# Shaping a minibinder against a bacterial KilA-N domain protein

Our target was a bacterial KilA-N domain-containing protein, possibly just one domain of it. The site was a mostly helical surface, with hydrophobic side chains set among polar and charged ones.

Here was the target sequence: MVYADEADLLNVALFGLTAKEWRQNNPDKSGNLRDYATLEQLVVLSNMESINALLIKQGLPQSDRLVQLNRVAITQMKSLVENKNIKQLK

And here was the starting binder, 88 residues long: SNAAEEYLSPEGLKAQIKYLKALLPFAKKAKEELKANRGISDDEADRRIEEKAEGFVRRALPDASPEVAEAQKKIVMKLLRVIWKRVQ

The two are predicted to dock like this:
């Protein structure tokens, strides 16, 4: 699986979709995938850009970078939104 | 070549989580300040964005090399530029 640009690598790692896949699933929405991201997702995405730059310098191919970025995205999203969930309401 | 291993180690991941827990409220505060100042020009917004990003990185990463601090400042600036666009 090879992505045409690094933006789609990050989109798949965080959202599970390329820009094209998002458009196919949302044909009548204006804008792009990232226009609908939460602030938490944008913050995690910023960090993923830093990580990806480092992994590129280390010579990791896209497939290996995707695995690392997806693990980071899952962990960091959980950490940032954990206290916004049911714990506070219950 | 070990930078990636160290950055993604348990210690590195913990440090990243601390950084993001600081970045998120900073971004929320920056958003409110930019919303309150919608009337400024894009050039003035960009100057304020750079000042905010530099200040944040200096506080959050006081031991970073100049190269790391500059790279991180640019990433934070990119985030704040997205926010500026949204509050318009």

Nothing was measured at the bench, so every structure and outcome that follows was computed.

In the starting model, the binder's first helix lay against target Ile51 and Leu54. Its second covered target Leu39, Val43, Asn47 and Gln76, and its fourth ran from target Ser50 past Leu42 to Asp35. Each mutant was compared with the parent sequence, meaning the best design up to that point, and every replacement was in the binder.

## The surface around target Asn47

Introduced into this binder, Leu20Tyr was a large setback for predicted binding. On the second helix, the leucine had nestled among target Val43, Val44, Asn47, Gln76 and Leu80. Tyrosine gained a hydrogen bond to Asn47 but gave up Val44, Gln76 and Leu80. Its long, rigid ring probably fitted this space poorly, and the parent sequence stayed.

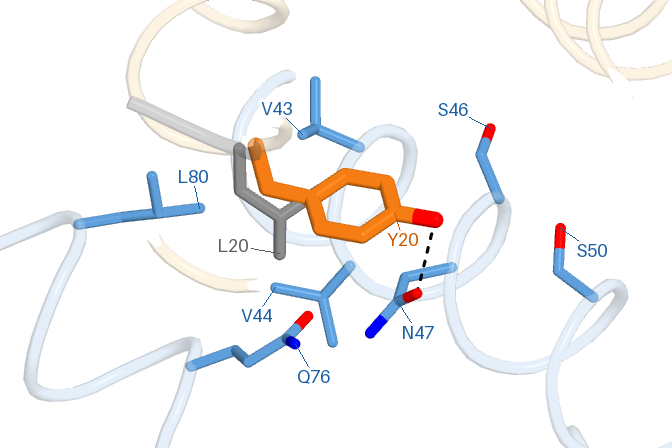
Leu20Tyr near target Val43, Asn47 and Leu80, with the old side chain in gray, the new one in orange and target residues in blue. Here and below, any dashes link polar atoms that lie close in one sampled model; only those that persist from model to model count as bonds in the text.

The Tyr7Trp mutant roughly kept its predicted affinity. On the first helix, tyrosine had hydrogen-bonded to target Asn47 and rested against Ile51 and Leu54, whereas tryptophan touched only Leu54. The larger ring brought no advantage and was not retained.

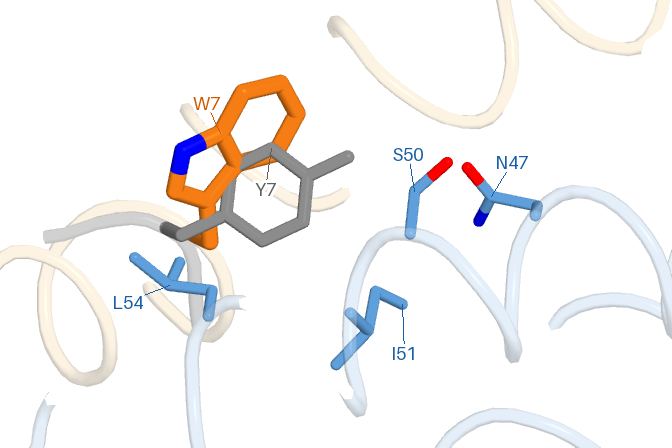
Tyr7Trp beside target Asn47, Ile51 and Leu54.

Tyr7Phe, set against the parent sequence, was computed to be about equivalent. Removing the hydroxyl removed the hydrogen bond to target Asn47, while the ring stayed on Ile51 and Leu54. That bond therefore seemed dispensable, although with nothing gained, tyrosine stayed.

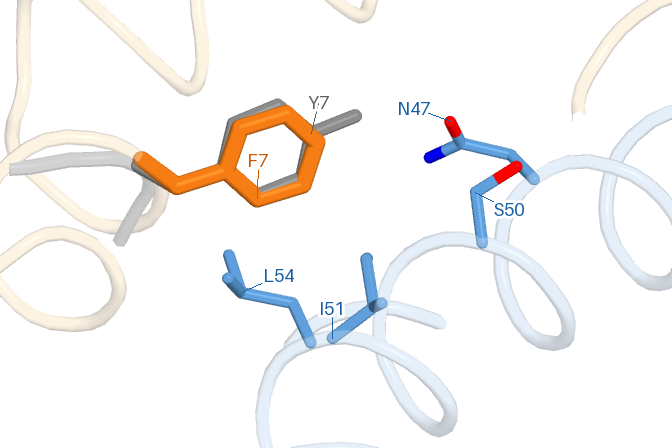
Tyr7Phe with target Asn47, Ile51 and Leu54.

## The backbone around target Asp35

When Arg86Trp was modeled, the complex was essentially unaffected. Near the end of the fourth helix, arginine had hydrogen-bonded to the backbone of target Arg34, Asp35 and Ala37. Tryptophan preserved only the Asp35 bond, but also leaned on Asp35, Leu39 and Leu42. The new packing may have offset the lost bonds. The parent sequence was unchanged.

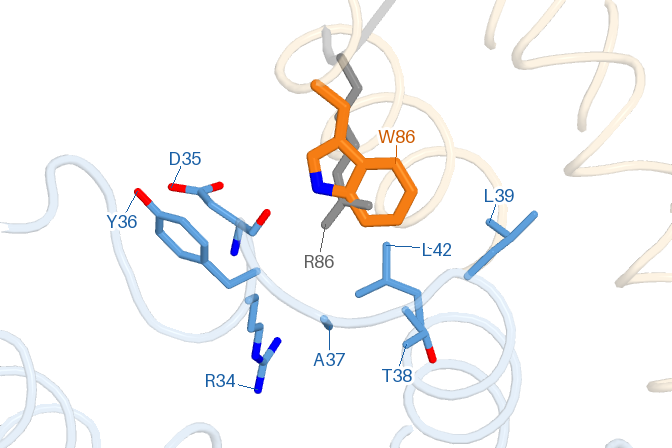
Arg86Trp near target Arg34, Asp35, Ala37, Leu39 and Leu42.

## Across the helical face, from target Leu39 to Leu80

With Tyr7Met, Ile17His and Leu23Met, the modeled complex seemed about as tightly bound as before. Binder Met7 still covered target Ile51 and Leu54, and binder Met23 still met target Val43, suggesting that a flexible hydrophobic chain could serve at either place. Binder Ile17 had only grazed the target, and histidine found no lasting contact. None was carried forward.

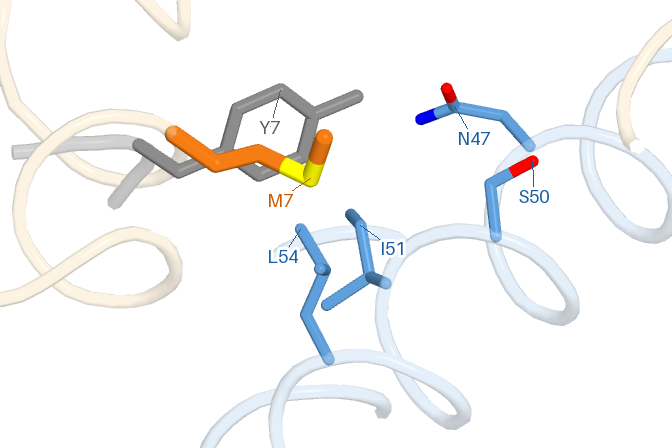
Tyr7Met beside target Asn47, Ile51 and Leu54.

Against the parent sequence, Ser1Gln, Gln16Ser and Leu20Ile were predicted to leave binding about unchanged. Binder Ser16 kept the hydrogen bonds to target Asn47 and Gln76, and the new glutamine at the binder's tip merely brushed target Gln58. Isoleucine, hydrophobic and the same size as leucine, retained all its target partners except Val44. These were also set aside.

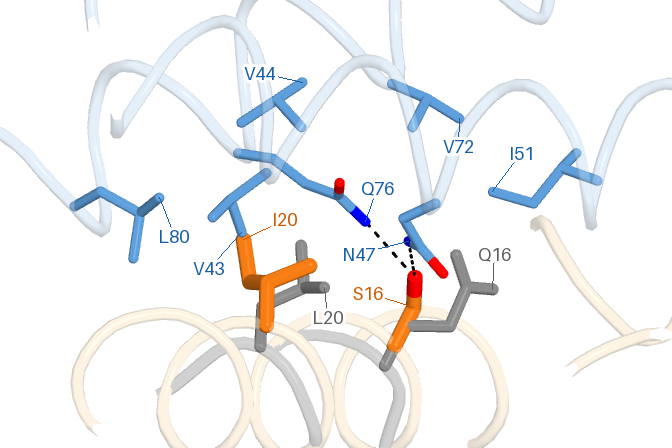
Leu20Ile and Gln16Ser among target Val43, Asn47, Gln76 and Leu80.

Introduced together, Leu24His, Lys28Val and Lys78Arg were a major setback for predicted binding, and were dropped. Histidine left target Leu39, hydrogen-bonded to Glu40 and touched Val43 and Leu80. Valine removed a positive charge near target Lys84. Arginine kept the salt bridge to target Glu49 but lost the packing against it. Partly burying a polar histidine may have been costly, but no replacement was tested alone.

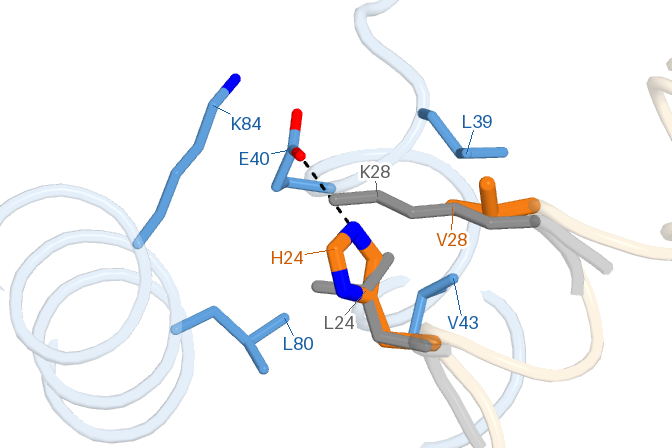
Leu24His and Lys28Val near target Leu39, Glu40 and Lys84.

The mutant carrying Ala4Ser, Lys78Phe and Ile83Ser lost a great deal of predicted affinity and was discarded. Phenylalanine could not replace lysine's salt bridge with target Glu49. Binder Ser83 lost isoleucine's contact with target Leu39, and binder Ser4 touched target Leu54 but no longer Gln58. Stripping both a charge pair and a hydrophobic contact from the fourth helix was a plausible cause.

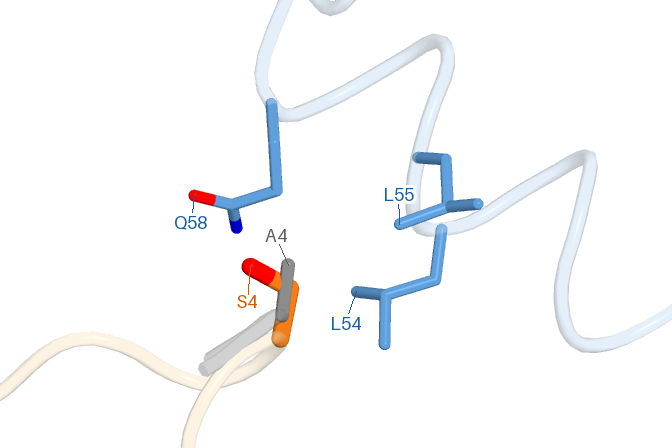
Ala4Ser beside target Leu54, Leu55 and Gln58.

Gln16Asn, compared with the parent sequence, came out worse in the prediction and was not kept. The shorter amide still hydrogen-bonded to target Asn47 and Gln76. Contacts slipped elsewhere, including the bond from binder Tyr7 to target Asn47, but each of those losses had also appeared in neutral mutants. Even serine had been tolerated here alongside other replacements, so neither length nor contacts explained the result.

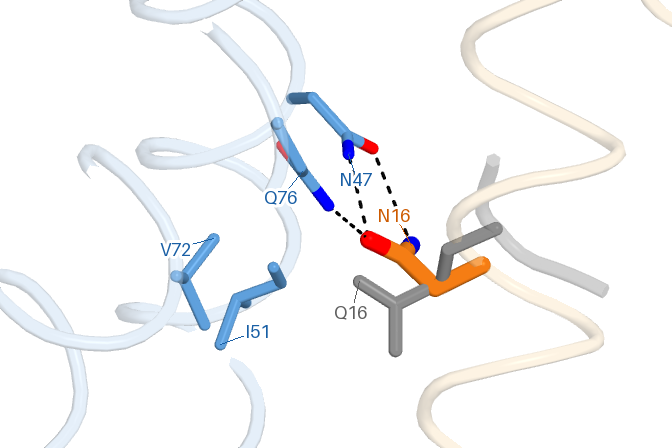
Gln16Asn among target Asn47, Ile51, Val72 and Gln76.

When Ala4Val, Lys29Glu and Val82Met were modeled, the complex was about as stable as before. Valine added a contact with target Leu55, methionine stayed on target Leu42, and binder position 29 engaged nothing steadily with either charge. The extra hydrophobic bulk gave no evident benefit, and the parent sequence stood.

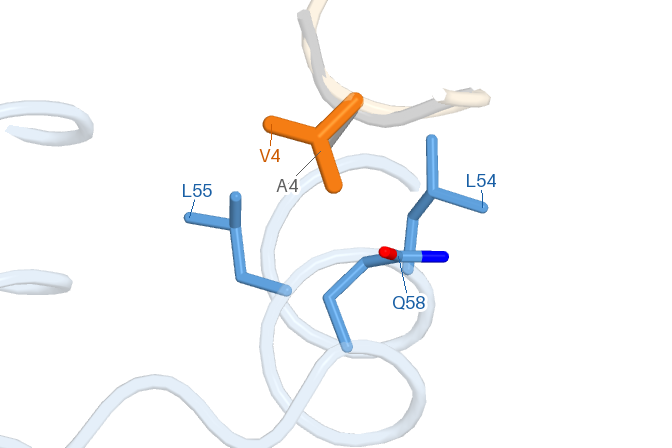
Ala4Val with target Leu54, Leu55 and Gln58.

With Leu8Phe, Lys21Glu and Lys28Glu, the modeled complex seemed more loosely bound. Phenylalanine left target Ile51 for Arg71 and Val72 while keeping Gln68, and binder Glu21 hydrogen-bonded to target Asn83. Binder position 28 swapped one like-charge neighbor for another, target Lys84 for Glu40. Repulsion between the acids may have contributed, and this set was dropped.

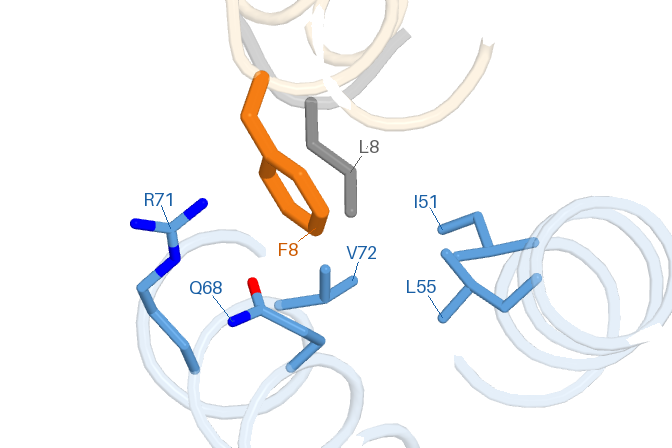
Leu8Phe near target Ile51, Gln68, Arg71 and Val72.

Against the parent sequence, Ala3Gly, Ala4Glu and Leu20Gln were predicted to make a poorer binder, and were not adopted. Glutamine lost leucine's contacts with target Val44 and Leu80, perhaps because an amide suited those hydrophobic neighbors badly. On the first helix, glutamate lost target Gln58, while glycine gave up a faint contact and may have loosened the helix.

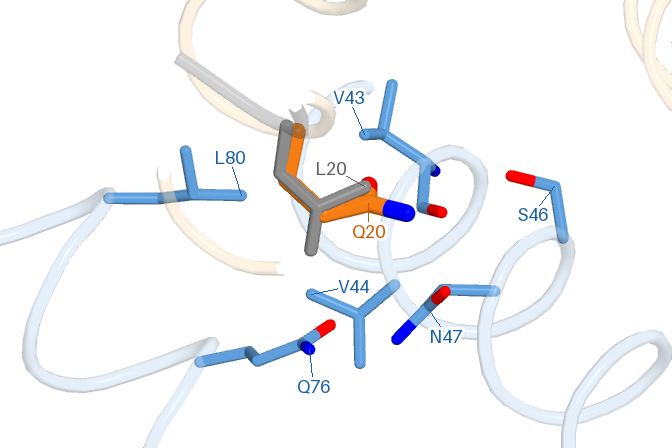
Leu20Gln among target Val43, Val44, Asn47, Gln76 and Leu80.

Introduced together, Leu8Phe, Leu20Ala and Ile75Asn improved predicted binding, and this mutant became the parent sequence. Phenylalanine kept target Ile51 and exchanged Gln68 for Val72. Asparagine hydrogen-bonded to target Ser50, giving a polar partner to a residue that isoleucine had only rested against. Alanine retained just target Leu80, but binder Ile17 now reached target Thr75 and binder Tyr19 reached target Asn47, which lost its hydrogen bonds to binder Tyr7 and Gln16.

The small alanine may have let the second helix settle differently. Still, the three replacements came together, so none could take the credit alone.

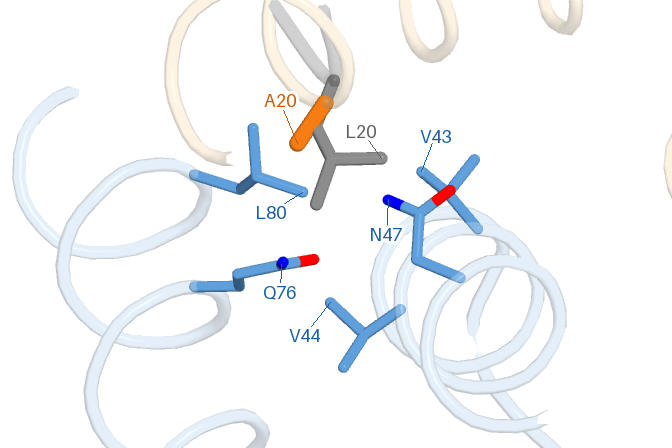
Leu20Ala with target Val43, Asn47, Gln76 and Leu80.

## The edges near target Asp35 and Ser79

The Arg86Gln mutant gained predicted affinity and became the next parent sequence. Glutamine kept the hydrogen bonds to the backbone of target Arg34, Asp35 and Ala37, and also settled against Asp35. Nearby, binder Lys85 gained contact with target Asp35 and binder Leu79 with target Ser46, though binder Phe8 slipped off target Ile51. A compact amide apparently added packing without sacrificing the backbone bonds, which tryptophan had not managed.

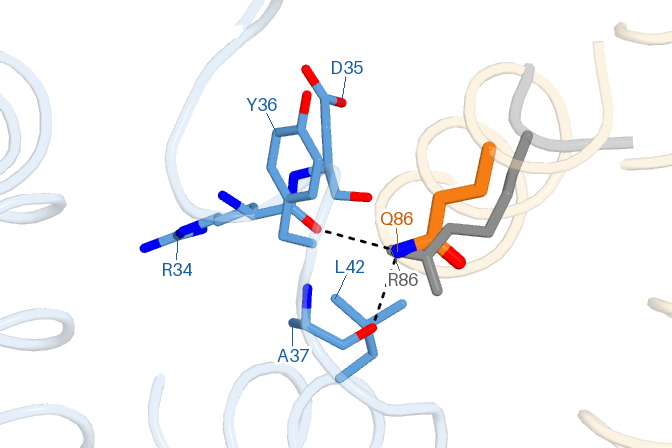
Arg86Gln beside target Arg34, Asp35 and Ala37.

Lys21Met, Leu24Phe and Lys85Tyr, set against that parent sequence, were computed to bind worse and were left behind. Methionine made firmer contact with target Ser79, Leu80 and Asn83, and phenylalanine kept leucine's partners. However, tyrosine forfeited lysine's salt bridge and packing with target Asp35, and binder Ala20 lost target Leu80. The missing charge pair was one possible cause, and crowding around Leu80 another.

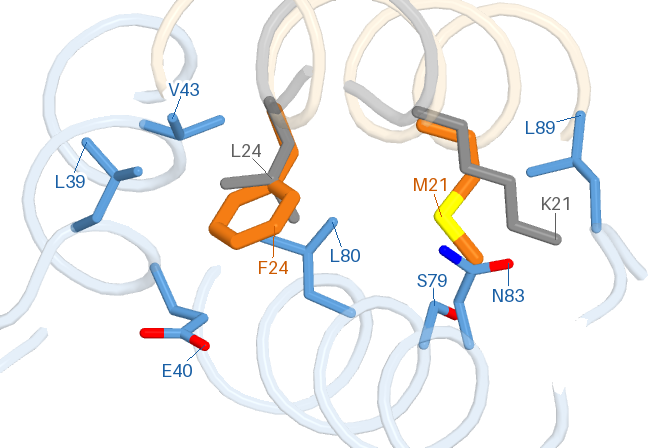
Leu24Phe and Lys21Met near target Leu39, Val43, Ser79, Leu80 and Asn83.

When Ile17Met, Lys28Arg and Ile83Val were modeled, the stability of the complex hardly changed. Methionine spanned target Thr75 as well as Gln76 and Ser79, and arginine formed a salt bridge with target Glu40, but the shorter valine scarcely reached target Leu39. Gains and losses may have canceled, and the parent sequence remained.

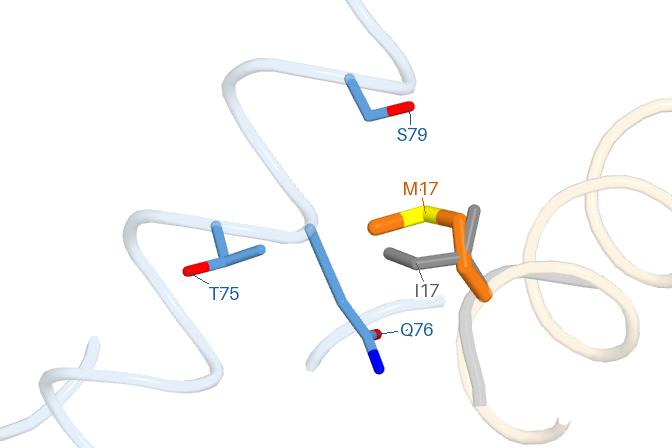
Ile17Met beside target Thr75, Gln76 and Ser79.

## The interface as a whole

The best design carried Leu8Phe, Leu20Ala, Ile75Asn and Arg86Gln. It was predicted to bind far better than the starting binder, with a confidently modeled interface.

Its sequence was: SNAAEEYFSPEGLKAQIKYAKALLPFAKKAKEELKANRGISDDEADRRIEEKAEGFVRRALPDASPEVAEAQKKNVMKLLRVIWKQVQ

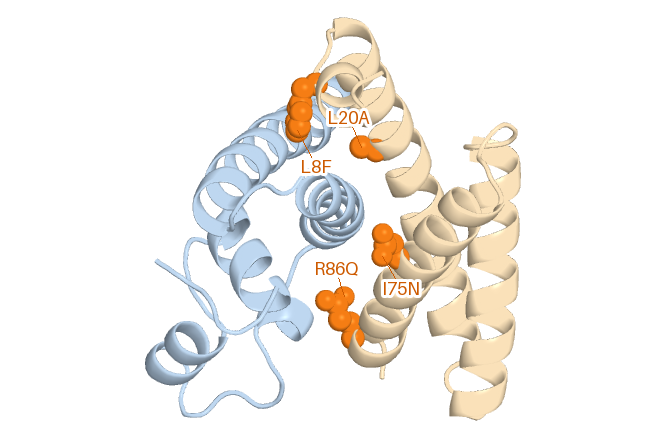
The final complex, with the target in pale blue, the binder in pale orange and side chains that differ from the start as orange spheres.

So what did this target want? Along the binder's fourth helix, the predictions most clearly favored Gln86, an amide facing the backbone around target Asp35. Combined replacements also supported binder Asn75 opposite target Ser50, and lysines at 78 and 85 paired with target Glu49 and Asp35. Between them, hydrophobic binder Leu79, Val82 and Ile83 covered target Leu42 and Leu39.

On the second helix, the predictions favored a modest nonpolar side chain at position 20, with alanine in the best combination, and hydrophobic residues at 23 and 24 over target Val43. On the first helix, position 7 accepted several large hydrophobic side chains against target Leu54. Binder Phe8 met target Val72, though it appeared in both a better and a poorer mutant.

The predictions argued directly against tyrosine at binder position 20 and asparagine at 16. More tentatively, they disfavored polar residues at 20 and 24, an acid at 28, and giving up the fourth helix's salt bridges.